# A nanobody against the molybdopterin synthase catalytic subunit

Our target is the molybdopterin synthase catalytic subunit from Coprothermobacter: MPTMEDTNMGSFIVFQGKVRNHSENGEVQAIEYSAYEELALSQLRKIVQETEEKYSVTVYAAHRIGRLNVGETALVVATLSSHRQEGFLATMEIIDRIKKEVPIWKKEILTDGRAVWL

Our starting binder is this nanobody: QVQLQESGGGLVQPGSSLRLSCAASGFTFSSSGMHWVRQAPGKGPEWVSSISASWSFVNYATSVKGRFSISRDNPSKTLYLQMNSLRPEDSAVYYCAANEYVPNMLVARKFAYRGQGTQVTVSS

The two are predicted to dock like this:
């Protein structure tokens, strides 16, 4: 996990999105994340930059690509800010925008052997 | 070891042009997105422009769009910024920066790698 150190800042918030063992499709063994990486990275960086400017926060965002087993972390968002309110607001906004705007596709691998695109 | 060296800055009059260069080594330049960032005295860093490895994504800050042009030459591992119609508010230290590369991961944060910068001063 990255560490953000800046003694001018009073808030450090970390969100981890993890692979759960269950979904609407059944018991999950793994999720395979894929992306057109240049486009996805461009969009992710745009979201980060815009959020940093809007809330005056420092952001780290990382999303794994490839096959992740249950319990593994797919997404990390960390925000460093002077106070907690803008930190929480920025963290929530980044997560929502990543899910809506960044072209990362998911394939669920179920314990019964099926693969389901989401 | 990642190394980035900016050059091409100078003192020029308003309306002039400058071309900045950035020589890169110590990483796979041809696979990395590249950026220009500037910092004026007493201000925080300001993003200027970005270009992806394949040129599929080229973007500019609103304050420079139409005046600046980013380019890259992957064989020579060199990034460029053509700056036209320079204004006093463009005066800053200009840095080139590289994306952080981690296999099987998309990572976004303020640029971890940047050089020492090159000074651009636009003054009559």

We number each chain sequentially, without an antibody scheme. Computation, not experiment, supplies every structure and every verdict on binding.

The site has two neighboring parts. A target helix carries Glu38, Ser42 and Arg45, and faces the nanobody's CDR2 loop and part of CDR3. Beside it runs a target strand, Thr58 to Arg64, which CDR3 joins through backbone hydrogen bonds. Each step mutates the current lead, the best design so far, and is compared with it.

## Along the helix and strand

We begin with arginine in place of Phe57 and tyrosine in place of both Met105 and Lys110. On the target, our phenylalanine touches Tyr36, Glu38, Leu39 and Ser42, the methionine Ala62 and Arg64, and the lysine Glu52. Predicted affinity is far lower. The variant cannot be placed reliably, so contacts cannot tell us which mutation matters.

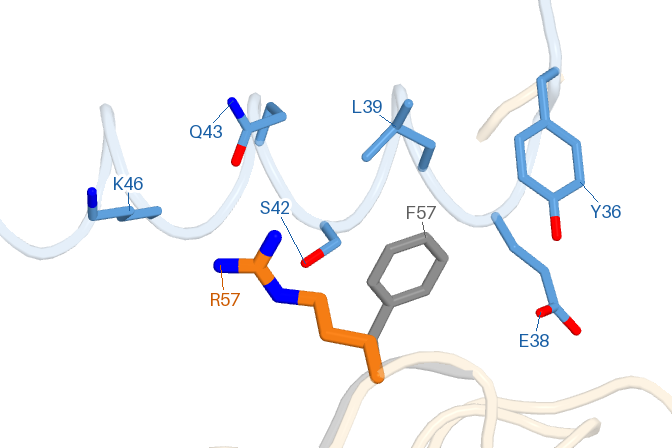
Arginine in place of Phe57, overlaid on the earlier pose near target Tyr36, Glu38 and Leu39, with the old side chain gray, the new orange and the target blue. Here and below, any dashes link polar atoms that lie close in one sampled model; only those that persist from model to model count as bonds in the text.

Next come valine in place of Ser54, threonine in place of Asn59 and isoleucine in place of Leu106. The serine hydrogen-bonds to target Glu38, the asparagine grazes target Ser42, and the leucine nestles among target Glu37, Ala40, Leu41, Ile65 and Ile104. This is computed to be highly unfavorable. No dependable complex emerges, though losing the serine hydroxyl is one plausible cost.

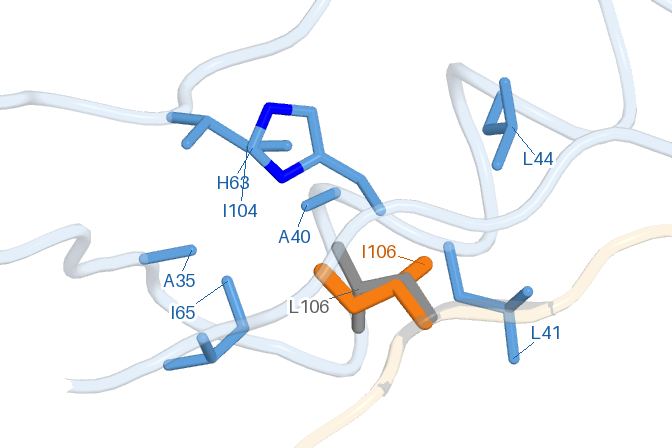
Isoleucine in place of Leu106, among target Ala40, Leu41, Ile65 and Ile104.

Now we pair isoleucine in place of Leu106 with tyrosine in place of Val107, which rests on target Tyr60. We get a much weaker expected binder, again with an uncertain position. The shared isoleucine suggests that branching near the backbone fits poorly at 106, but neither step isolates it.

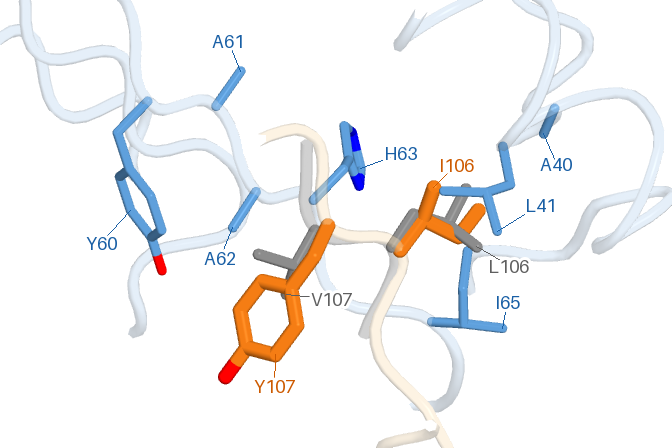
Isoleucine in place of Leu106 and tyrosine in place of Val107, near target Leu41, Tyr60 and His63.

Take glycine in place of Arg109 and serine in place of Phe111. Our arginine lies against target Tyr60, and its backbone hydrogen-bonds to target Arg45, which the phenylalanine brushes. The pair is expected to reduce affinity sharply. Without a trustworthy structure, we can only suspect lost packing and a floppier CDR3.

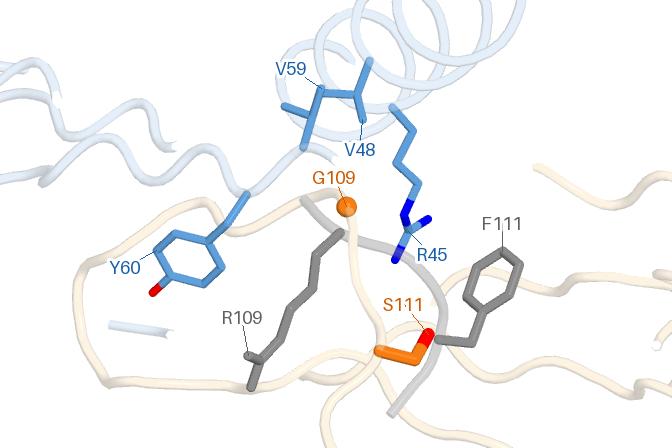
Glycine in place of Arg109 and serine in place of Phe111, beside target Arg45 and Tyr60.

Still on the starting design, we put tyrosine in place of Phe57, the ring against target Tyr36, Glu38, Leu39 and Ser42. Predicted affinity is higher, and this becomes the current lead. The tyrosine keeps only target Ser42, but our Ser56 gains a hydrogen bond to target Glu38 and our Phe111 settles against target Arg45. The benefit may therefore be indirect.

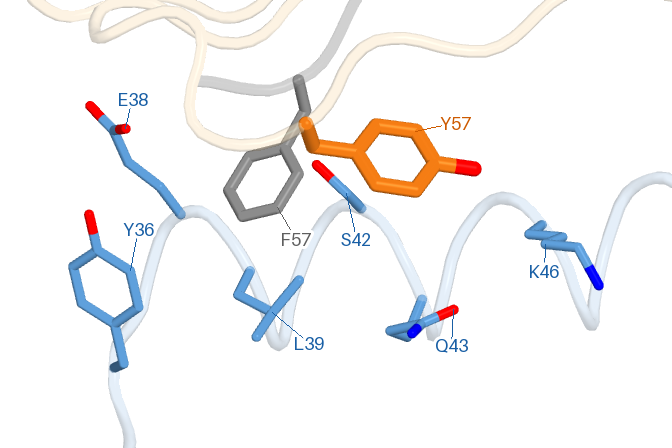
Tyrosine in place of Phe57, near target Glu38, Leu39 and Ser42.

Consider asparagine in place of Ser52, which touches target Glu38, with serine in place of Met105, which covers target Ala62 and Arg64. The result is computed to be very unfavorable. No reliable binding geometry is found, so crowding at 52 and lost packing at 105 remain guesses.

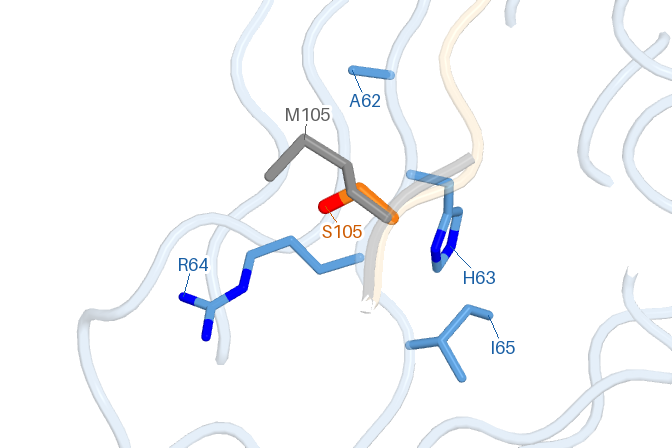
Serine in place of Met105, beside target Ala62 and Arg64.

## Around target Arg45 and Glu38

In CDR3, we try proline in place of Lys110 and leucine in place of Phe111. The lysine now only skims target Glu52, Thr58 and Val59, while the phenylalanine leans on target Arg45. This is expected to enhance affinity, and we keep both mutations. Proline lightly touches target Thr58 and Val59, and leucine retains the arginine contact. Contacts explain little here, though proline may stiffen the loop usefully.

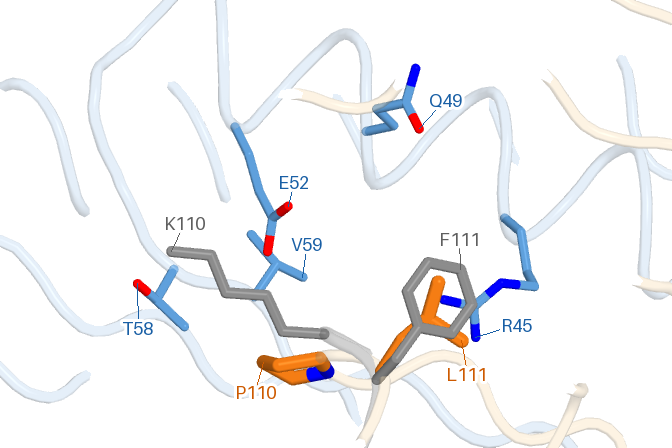
Proline in place of Lys110 and leucine in place of Phe111, near target Arg45, Thr58 and Val59.

The next step brings glycine in place of Trp55, phenylalanine in place of Tyr57 and aspartate in place of Asn99. The tryptophan has no stable target partner, the tyrosine touches target Ser42 and Lys46, and the asparagine meets target Leu41 and hydrogen-bonds to target Arg45. Predicted affinity is much higher, so all three enter the current lead.

Asp99 forms a salt bridge with target Arg45, and Phe57 covers target Tyr36, Glu38 and Leu39. Our Ala53 backbone gains a hydrogen bond to target Glu38 as Ser56 loses one, and our Asn59 engages target Ser42 and Lys46. Charge pairing probably helps, and glycine may let CDR2 settle, but this step cannot divide the credit.

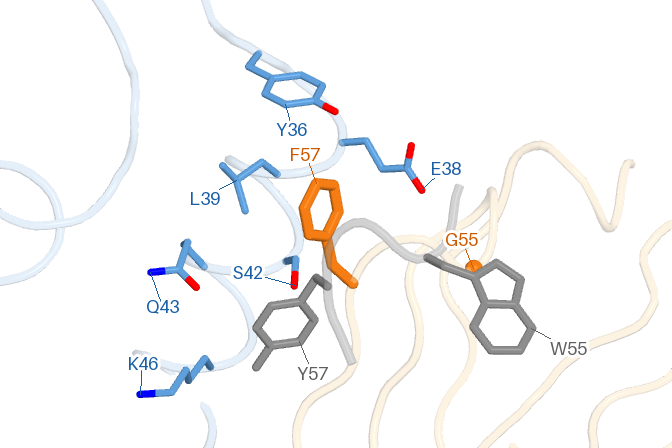
Phenylalanine in place of Tyr57 and glycine in place of Trp55, near target Tyr36, Glu38 and Leu39.

From there, we put lysine in place of Gly55, which grazes target Glu38, and aspartate in place of Asn59, which hydrogen-bonds to target Ser42 and touches target Lys46. We expect a far weaker binder. Neither new charge makes a salt bridge, position 59 loses its hydrogen bond, and our Ser52 and Ala53 lose contacts with target Glu38. Nearby opposite charges apparently cannot compensate for a disturbed loop.

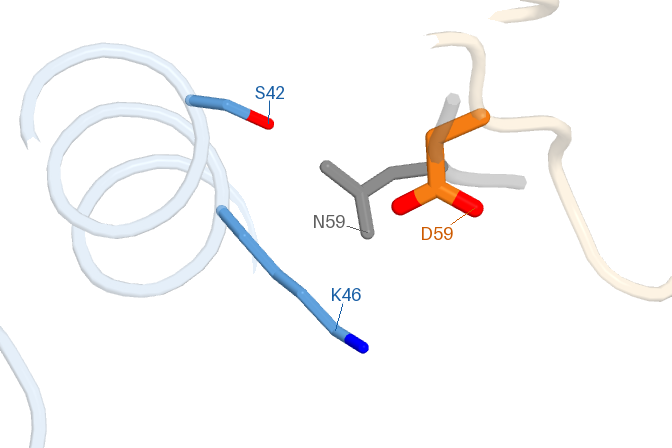
Aspartate in place of Asn59, beside target Ser42 and Lys46.

## The strand edge and the adjoining helix

Now we try leucine in place of Ala108. This alanine sits against target Leu44, Arg45 and Val48 and pairs its backbone with target Ala61. The mutation is computed to be strongly unfavorable. Leucine keeps those contacts and adds target Leu41, yet our Leu106 loses target Ala40 and our Arg109 loses its backbone bond to target Arg45. The extra bulk probably displaces its neighbors.

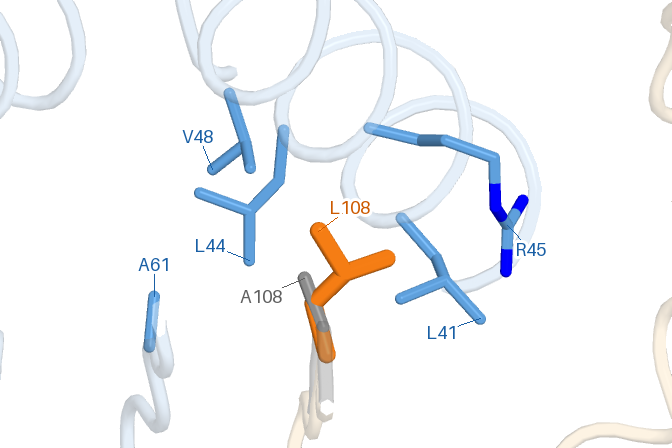
Leucine in place of Ala108, among target Leu41, Leu44, Arg45 and Val48.

What about phenylalanine in place of Val107? In the current lead, this valine only brushes the target helix and target Tyr60 to Ala62. Predicted affinity is about the same, so valine stays. The ring rests on target Tyr60 while our Met105 loses target Arg64, perhaps an even trade.

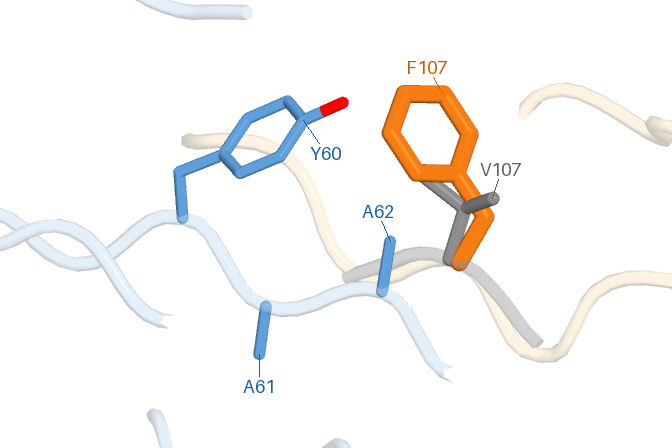
Phenylalanine in place of Val107, beside target Tyr60, Ala61 and Ala62.

We then combine isoleucine in place of that lightly engaged Val107 with glycine in place of Leu111, which lies on target Arg45. Together they are expected to reduce affinity greatly. Isoleucine reaches target Tyr60, but glycine holds no lasting contact and our Pro110 slips off target Thr58 and Val59. Removing the leucine seems the likelier cause.

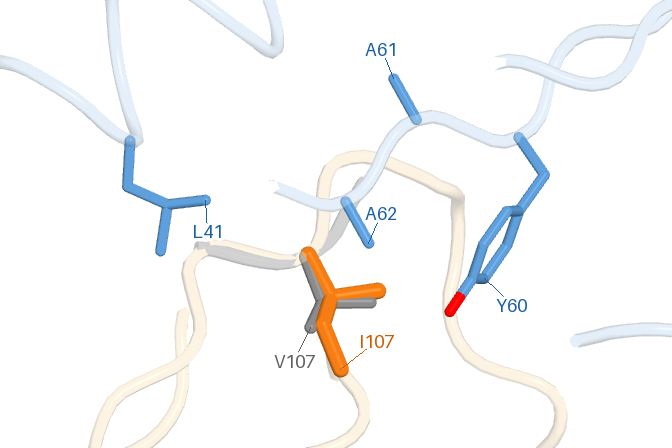
Isoleucine in place of Val107, near target Leu41, Tyr60 and Ala62.

Isoleucine in place of Val107 appears again, now with tyrosine in place of Phe57, the ring on target Tyr36, Glu38 and Leu39. This is computed to be roughly neutral, and the current lead stands. Tyrosine adds target Ser42, and isoleucine makes only glancing contacts. That tolerance strengthens our suspicion of the glycine in the previous step.

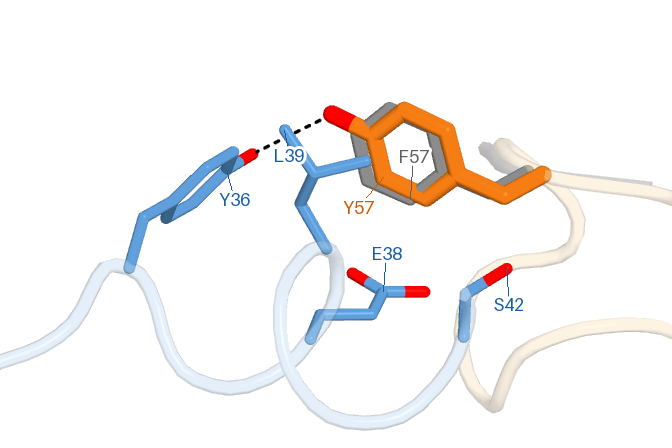
Tyrosine in place of Phe57, against target Tyr36, Glu38, Leu39 and Ser42.

Next, tyrosine in place of Phe57 accompanies glycine in place of Asn104, whose backbone pairs with target Ile65. Predicted affinity hardly moves, and we keep neither. Tyrosine trades target Tyr36 for Ser42. Glycine preserves the backbone bond, which presumably needs no side chain.

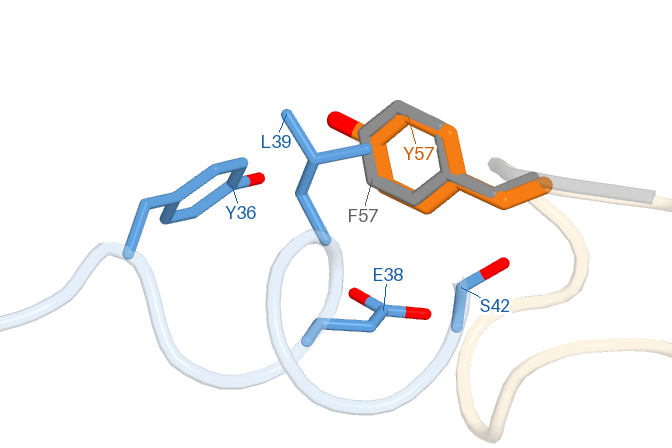
Tyrosine in place of Phe57, with target Tyr36, Glu38, Leu39 and Ser42 alongside.

## Polar contacts across the site

Here is asparagine in place of Asp99, our salt-bridge partner for target Arg45. Predicted affinity is lower. A hydrogen bond replaces the salt bridge, and our Pro110 loses target Val59 and Tyr60. Because this mutation comes alone, it supports the inference that negative charge helps here.

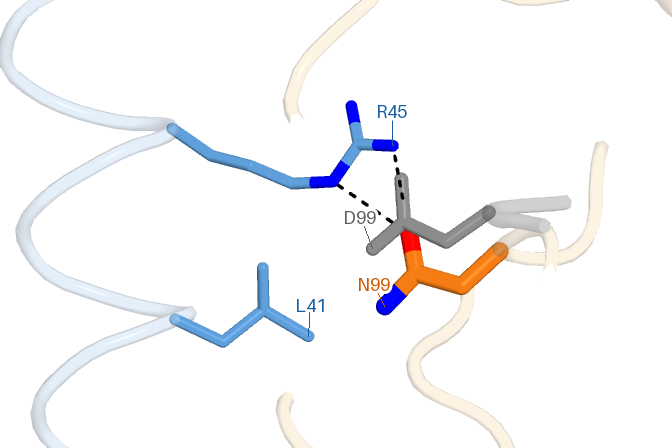
Asparagine in place of Asp99, beside target Leu41 and Arg45.

Suppose we put glutamine in place of both Val107, which skims the target strand and helix, and Leu111, which rests on target Arg45. The variant is expected to be a weaker binder. Gln107 gains a hydrogen bond to target Tyr60, but Gln111 scarcely reaches the arginine. Lost nonpolar packing may outweigh the new bond.

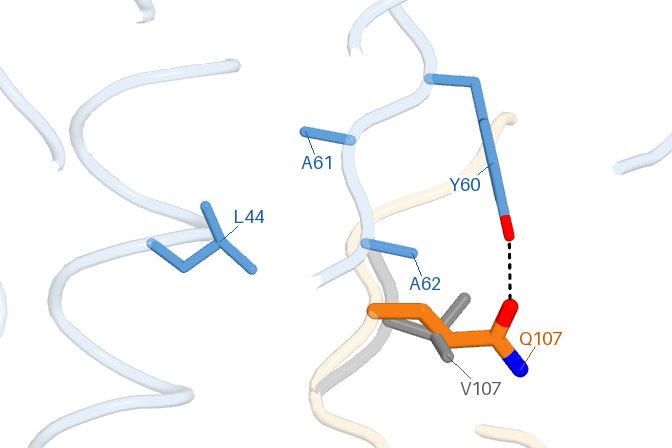
Glutamine in place of Val107, near target Tyr60 and Ala62.

Now take threonine in place of Ser52, which hydrogen-bonds to target Glu38, and phenylalanine in place of Asn104, the backbone partner of target Ile65. The pair is computed to be unfavorable. The backbone pairing survives, while threonine touches target Glu38 and Ser42 without the hydrogen bond. That loss could explain the result, although the phenylalanine may contribute.

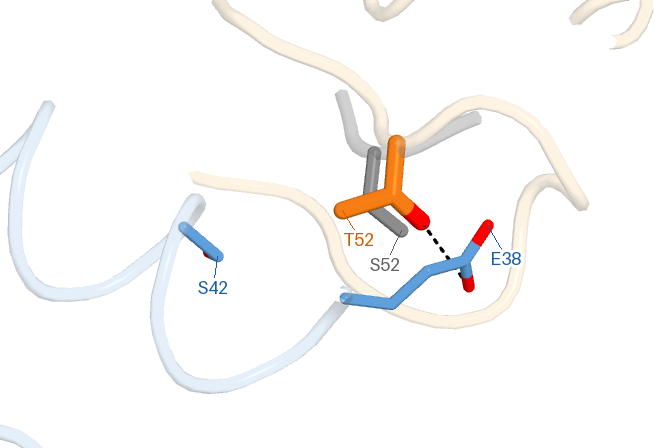
Threonine in place of Ser52, beside target Glu38 and Ser42.

We turn to valine in place of Ala108, tucked against the target helix, and aspartate in place of Arg109, which contacts target Arg45 and Tyr60. This is expected to reduce affinity. Valine keeps alanine's contacts, and aspartate touches target Pro2 and Tyr60. Target Arg45 gains a hydrogen bond from our His35 but loses both the backbone bond from 109 and the packing of Leu111, plausibly a net cost.

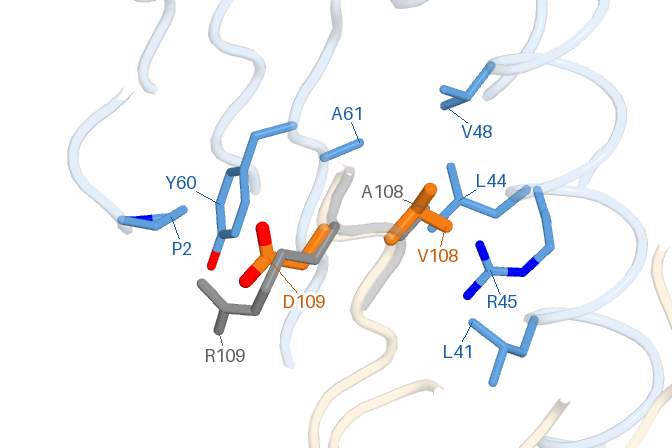
Valine in place of Ala108 and aspartate in place of Arg109, near target Pro2, Arg45 and Tyr60.

## The whole interface

The best design overall is this one: QVQLQESGGGLVQPGSSLRLSCAASGFTFSSSGMHWVRQAPGKGPEWVSSISASGSFVNYATSVKGRFSISRDNPSKTLYLQMNSLRPEDSAVYYCAADEYVPNMLVARPLAYRGQGTQVTVSS

It carries glycine in place of Trp55, aspartate in place of Asn99, proline in place of Lys110 and leucine in place of Phe111, with Phe57 back as it began. Its predicted affinity is far higher than the starting design's, and its interface is modelled with confidence.

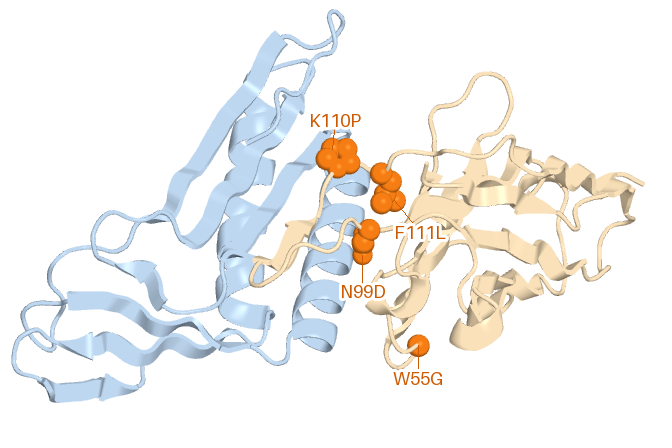
The final complex, with the target pale blue, the binder pale orange and side chains that differ from the start as orange spheres.

So what does this target want? Around target Arg45, the predictions favor aspartate at binder position 99 and nonpolar packing at 111, best seen with leucine following Pro110. Along the target strand and the loop after it, they favor backbone pairing through binder positions 104, 106 and 108, with leucine at 106, a small alanine at 108, and Met105 and Arg109 retained. Around target Glu38 and Ser42, they favor a CDR2 with hydrogen-bonding serines at 52 and 54, glycine at 55, asparagine at 59, and either phenylalanine or tyrosine at 57.

Binder position 107 accepts several hydrophobic side chains. The predictions argue against bulk at 108 and against neutralizing 99. Less certainly, since these mutations come in combinations, they also discourage isoleucine at 106, glycine or glutamine at 111, and new charges in CDR2.